# Minibinder mutations against an AbiEii nucleotidyl transferase

The target was a Calidithermus nucleotidyl transferase, or possibly one domain of it, annotated as the AbiEii toxin of a type IV toxin–antitoxin system. Its site combined arginine-rich loops with a helical stretch of mixed charged and nonpolar residues.

Target sequence: MSLPPRLLEVFRHIHRRLEAEGLDWALTGSLAFAMQGLEALPRDIDIQTDRAGAYRFEALFREHVVHPVGTDRAGERVRSHFGDFDFGGVAVQVMGDLQKRDPLTGAWEEPTDLQRHRRFLEFDGMRVPVLDLAYEAESYRRMGRLERAAQLEALAARRRSAL

Starting binder, 92 residues: MSDPRSDEEANRAFDDRVVEALREVVRRNGLSAAEARRLRDAFVRVLIRSGYDFRSAYEAYRRRGLSDEEIYRIAYDEMVELFERLLRELRR

The binder's first helix lay against the target's Arg77, Pro103, Leu104, Gly144 and Arg145, and its second against Asp102, Leu104, Arg141, Leu146, Ala150 and Glu153. All structures and binding effects here were computed rather than measured, and may be mistaken.

Each variant was built on and compared with the current lead, initially the starting binder. Mutated residues always belonged to the binder.

## D15N and D41S

Asp15, in helix 1, packed against target Arg145, and Asp41, in helix 2, formed a salt bridge with target Arg141. After D15N and D41S, the binder showed a large loss in predicted affinity, and both were dropped. No reliable pose emerged. Removing two negative charges beside arginines was a plausible cause, though their effects could not be separated.

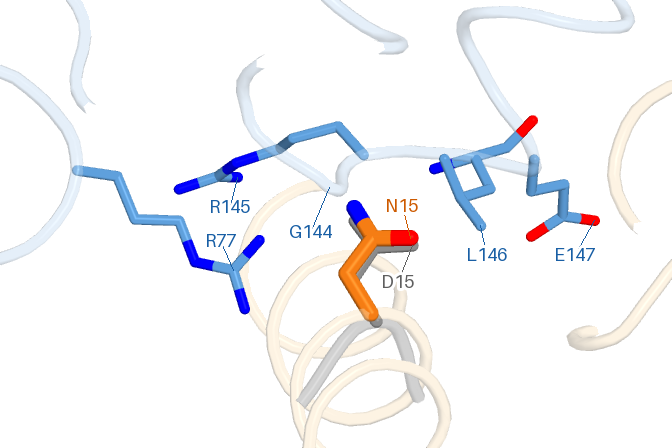
D15N laid onto the earlier pose, with the old side chain gray, the new one orange, and target residues including Arg77 and Arg145 blue. Throughout, dashed lines are the polar contacts of just the one model drawn; the text follows the consensus of the predictions, so the two can differ.

## R12I

Arg12, in helix 1, only grazed target Arg145. The computed binding call for R12I was essentially unchanged, so the current lead stayed. Ile12 packed against Arg145, and binder Asp15 gained hydrogen bonds to the target backbone at Leu146 and Glu147. Binder Val19 lost its contact with target Gly144, which may have offset these gains.

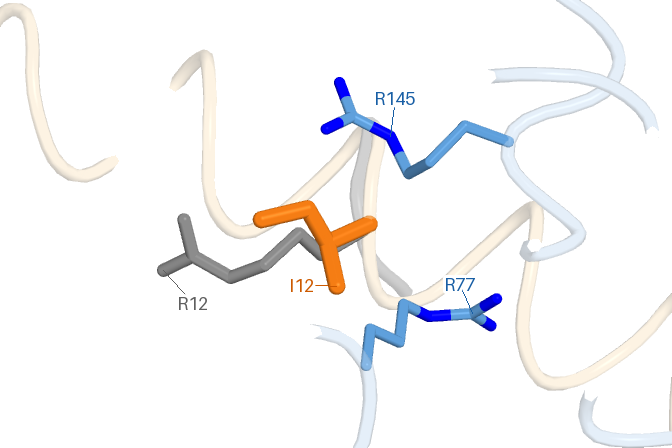
R12I with target Arg77 and Arg145.

## A36K and F43V

In helix 2, Ala36 lightly touched target Leu104, and Phe43 packed against target Leu146. Together, A36K and F43V appeared to impair predicted binding severely, and neither was kept. The variant could not be placed with confidence. Lysine may have suited its leucine neighbor poorly, or valine may have been too small to replace the ring.

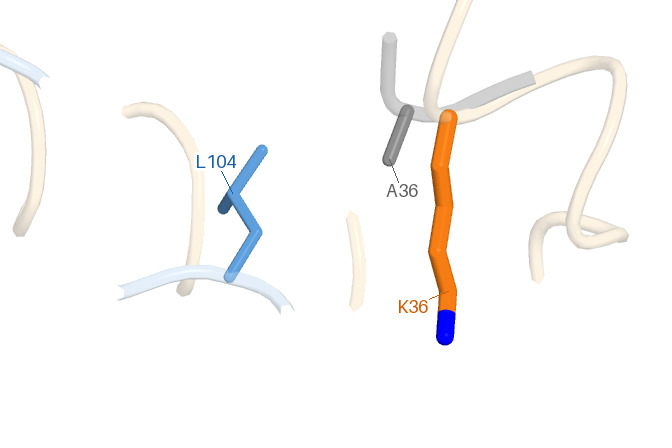
A36K laid onto the earlier pose, with target Leu104.

## S2D and N11Q

Ser2, in the N-terminal loop, had no steady target contact, while Asn11, in helix 1, brushed target Glu147. Under S2D and N11Q, predicted affinity held roughly steady, and the current lead remained. Asp2 grazed target Arg43, and the longer Gln11 hydrogen-bonded to Glu147. Such polar contacts compete with water, perhaps explaining the lack of benefit.

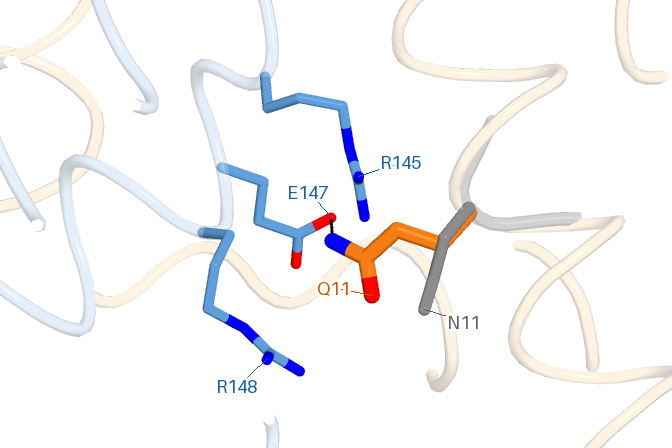
N11Q with target Arg145, Glu147 and Arg148.

## V19I and V44F

Val19, in helix 1, rested on target Pro103 and Gly144. Val44, in helix 2, sat against target Arg141, Leu146 and Ala150. The V19I/V44F variant probably bound far worse, according to the prediction, and was discarded. It had no dependable pose. Both mutations added bulk at packed positions, so either could have crowded the interface.

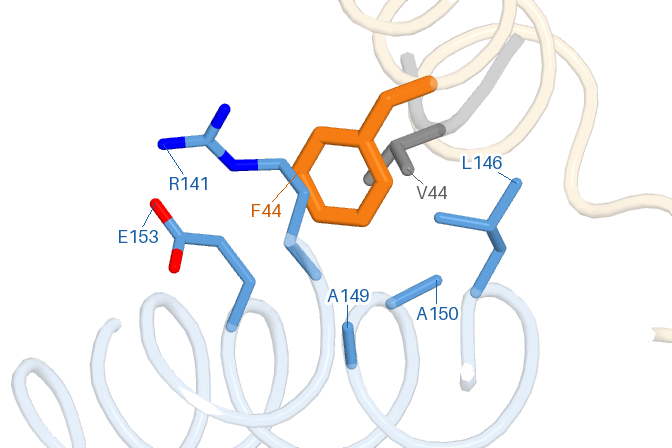
V44F with target Arg141, Leu146, Ala149, Ala150 and Glu153.

## L47F

Leu47, in helix 2, packed against target Leu146 and Ala150. When L47F was applied, predicted binding fell sharply, so leucine stayed. No convincing complex was modelled. Since both side chains are hydrophobic, shape was the likely problem: a broad, rigid ring may not have fitted where leucine did.

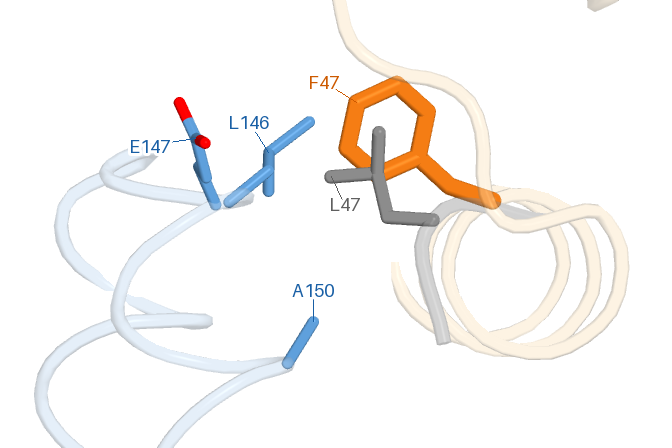
L47F with target Leu146, Glu147 and Ala150.

## D15T

Asp15 lay against target Arg145. After D15T alone, the binder showed a clear loss in computed affinity, and the mutation was dropped. Thr15 still packed against Arg145 and also reached target Gly144. This suggested that packing could not substitute for a negative charge beside the arginine.

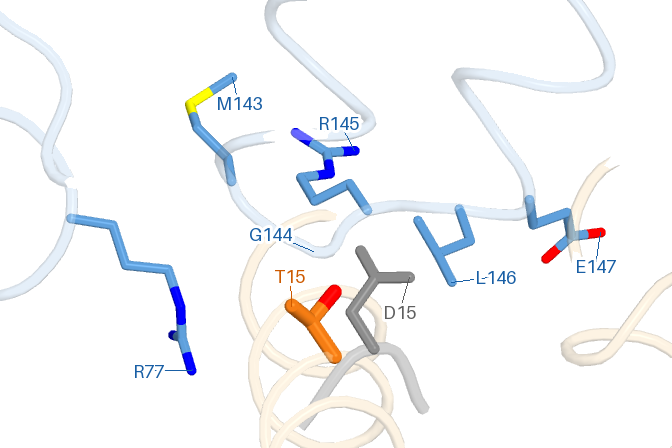
D15T with target residues including Arg77, Gly144 and Arg145.

## A33E

Ala33, in helix 2, made no lasting contact with the target. The predicted binding call for A33E was improved, and this variant became the current lead. Glu33 packed against target Thr105, so its extra length probably extended the interface. Binder Arg12 also now sat close to the like-charged target Arg145.

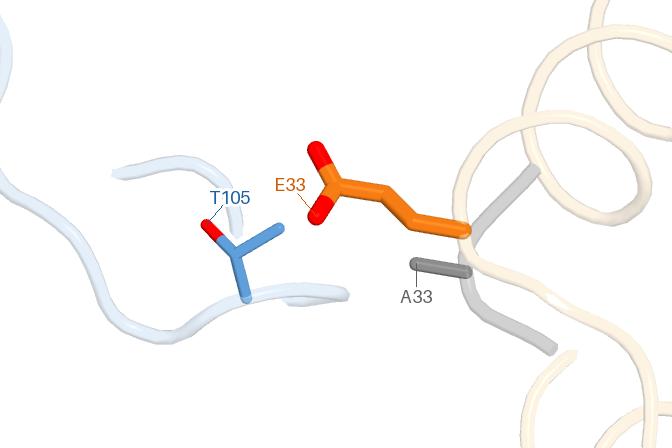
A33E with target Thr105.

## R12E and Y52S

Arg12 packed against target Arg145, positive beside positive. Tyr52, in the loop after helix 2, skimmed target Glu147. R12E with Y52S appeared to improve predicted binding, and both were carried forward. Glu12 had no steady contact, and Ser52 still only skimmed Glu147. Binder Leu47 and Phe54 gained packing against Glu147, while binder Arg23 lost packing against target Pro103. Relief of charge repulsion or a closer-fitting loop might have helped, but neither mutation was isolated.

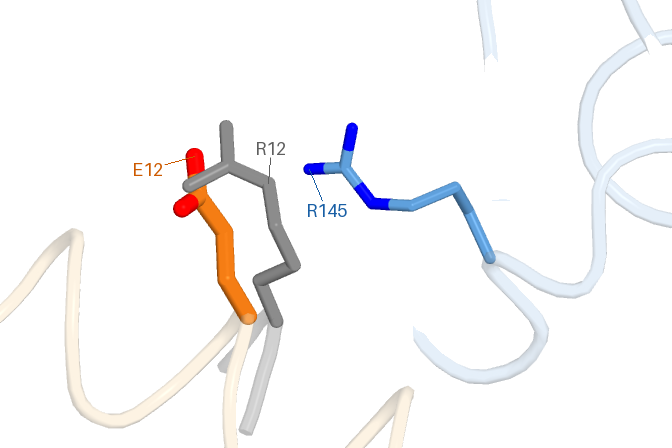
R12E with target Arg145.

## D15Y and S52Y

Asp15 now formed a salt bridge with target Arg145 as well as packing against it, and Ser52 lightly touched target Glu147. Under D15Y and S52Y, predicted affinity went down steeply, and neither was retained. No trustworthy pose was found. Replacing the acid with a bulky ring was the likelier cause, since earlier designs had accommodated Tyr52, though its return may have contributed.

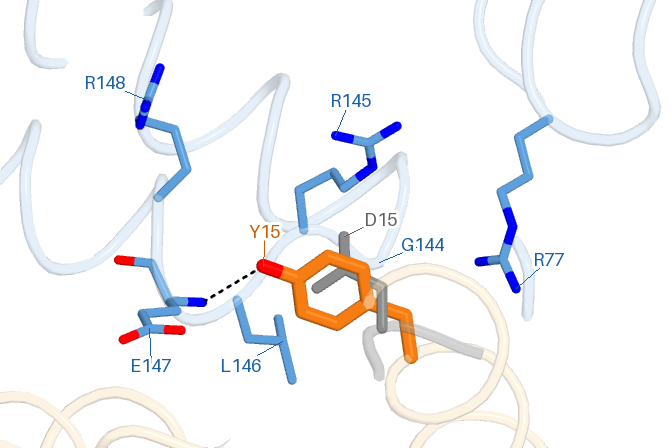
D15Y with target residues including Arg77, Arg145 and Glu147.

## D3R

Asp3, in the N-terminal loop, had no steady partner on the target. The D3R variant was predicted to bind about equally well, leaving the current lead in place. Arg3 found no steady partner either, so the charge reversal probably lay too far from the interface to matter.

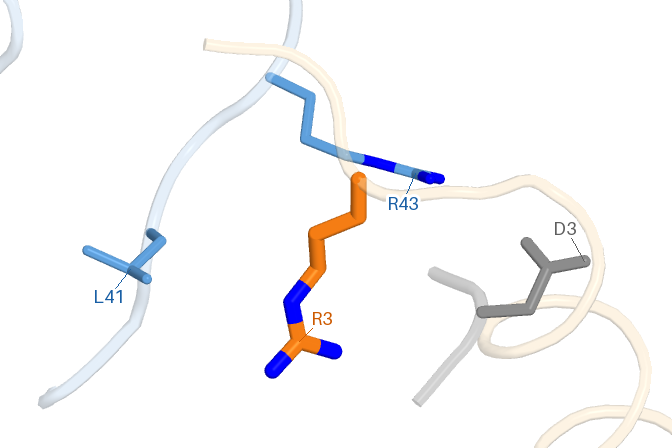
D3R with target Leu41 and Arg43, the old binder laid onto the new pose.

## R23L

Arg23, in helix 1, hydrogen-bonded to the backbone of target Pro103. With R23L applied, predicted binding went up, and the variant became the current lead. Leu23 gave up that bond and packed against target Leu104, as binder Leu22 did. Covering this nonpolar loop residue was probably worth more than the polar contact.

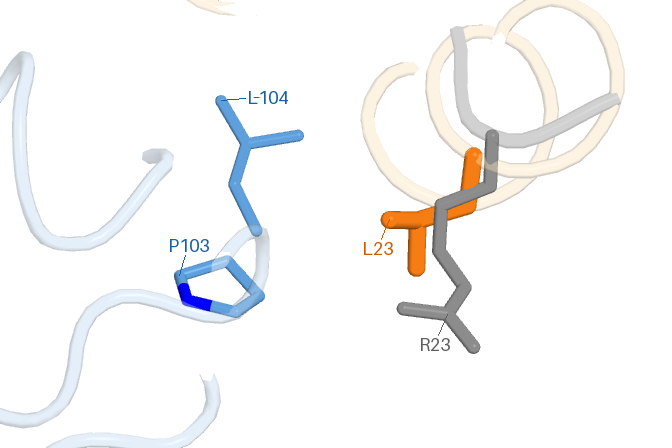
R23L with target Pro103 and Leu104.

## D3R on the Leu23 background

Asp3 still lacked a steady target contact. After D3R, the binder showed approximate parity in computed affinity with the current lead, and the mutation was not kept. Arg3 formed a salt bridge with target Asp84, but binder Asp15 lost its bridge to target Arg145, and binder Pro4 lost packing against target Arg43. The changes may have cancelled out.

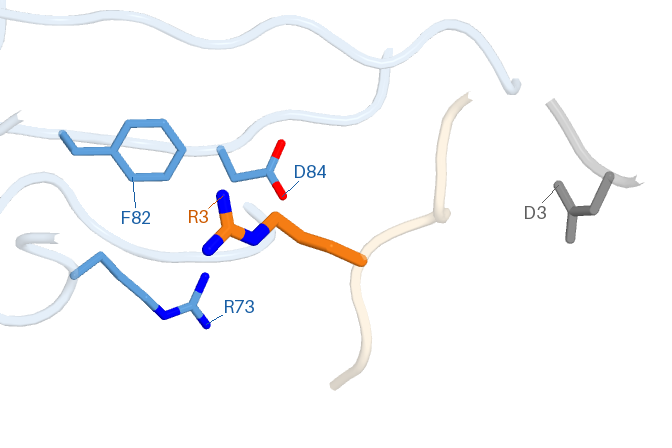
D3R with target Arg73, Phe82 and Asp84, the old binder laid onto the new pose.

## N11M

Asn11 had no persistent target contact in the current lead. The predicted binding call for N11M was about the same, so asparagine stayed. Met11 also made no steady contact, apparently finding no surface to cover. A new salt bridge between binder Arg37 and target Asp102 brought no evident benefit.

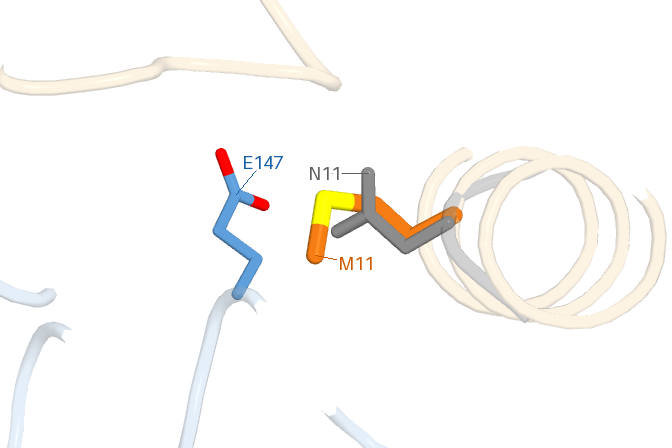
N11M with target Glu147.

## I48V

Ile48, in helix 2, packed against target Ala150 and Glu153. I48V appeared to have little effect on predicted binding and was not adopted. The shorter valine kept Ala150 but lost Glu153, suggesting that the latter contact contributed little.

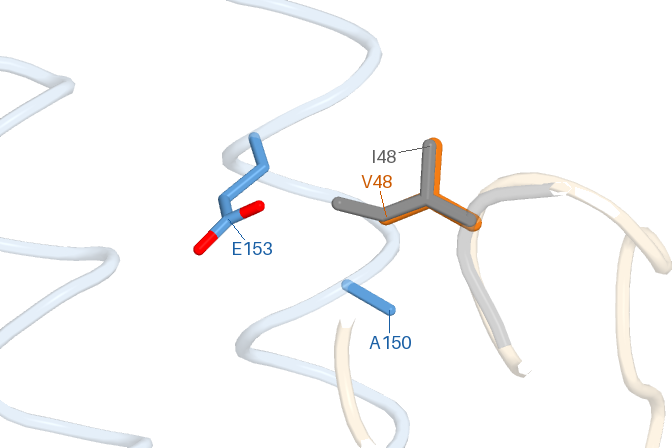
I48V with target Ala150 and Glu153.

## D15R

Asp15 packed against target Arg145 and formed a salt bridge with it. Under D15R, predicted affinity went down, so aspartate stayed. Arg15 kept the packing but put two positive charges together. Binder Asp53 lost a backbone hydrogen bond to target Glu147, while binder Leu23 gained packing against target Pro103. As with threonine, losing the acid was the likely cost, here with added repulsion.

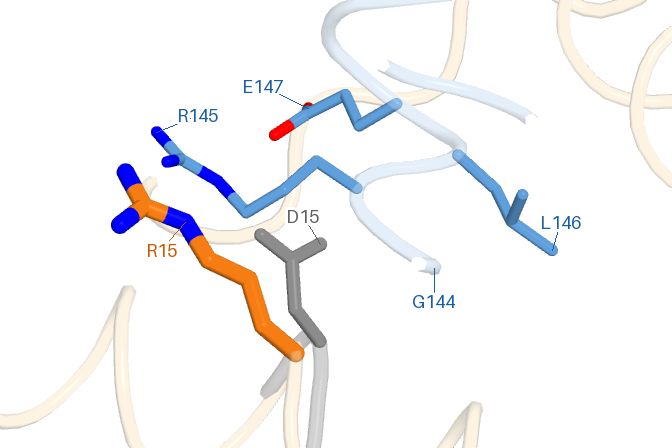
D15R with target Gly144, Arg145, Leu146 and Glu147.

## E78A

Glu78, in helix 4, had no steady target contact. The E78A variant probably bound about equally, by the prediction, and the current lead stood. Ala78 made no contact either, consistent with a position away from the interface.

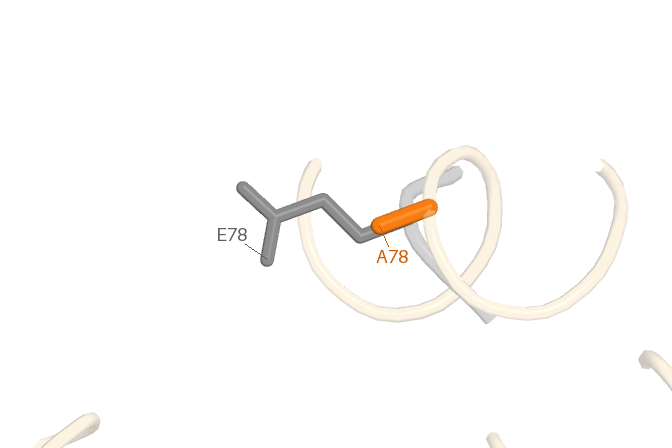
E78A, with no target residue close enough to be drawn.

## The best design

The best design carried R12E, R23L, A33E and Y52S. It was predicted to bind far better than the starting binder, with a confidently modelled interface. In that model, binder Ser52 hydrogen-bonded to target Glu147.

Final sequence: MSDPRSDEEANEAFDDRVVEALLEVVRRNGLSEAEARRLRDAFVRVLIRSGSDFRSAYEAYRRRGLSDEEIYRIAYDEMVELFERLLRELRR

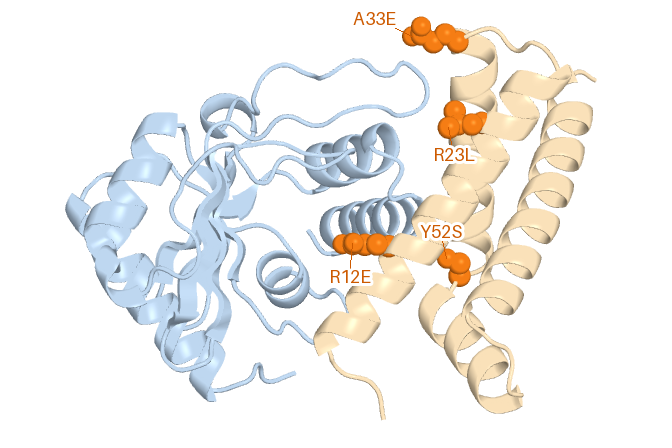
The final complex, with the target pale blue, the binder pale orange, and side chains differing from the start as orange spheres.

## What the predictions favored

The predictions favored binder acids facing target arginines: Asp15 with Arg145, Asp16 with Arg77, and Asp41 with Arg141. The evidence was strongest for Asp15, where every variant that replaced it fared worse. Binder Arg40 supplied the opposite charge to target Asp102, although it and Asp16 were never mutated.

Nonpolar binder side chains covered two target patches. Phe43, Val44, Leu47 and Ile48 lay over Leu146 and Ala150, while Val19, Leu22, Leu23 and Ala36 covered Pro103 and Leu104. At the edges, the predictions favored leucine at binder position 23, glutamate at 33, and the Glu12/Ser52 combination. Position 48 tolerated valine, and the changes tried at 2, 3, 11 and 78 made little difference.

The clearest things to avoid were a neutral or positive residue at binder position 15 and an aromatic ring at 47. Paired results also argued for caution about enlarging positions 19, 36 and 44, shrinking 43, or neutralizing 41.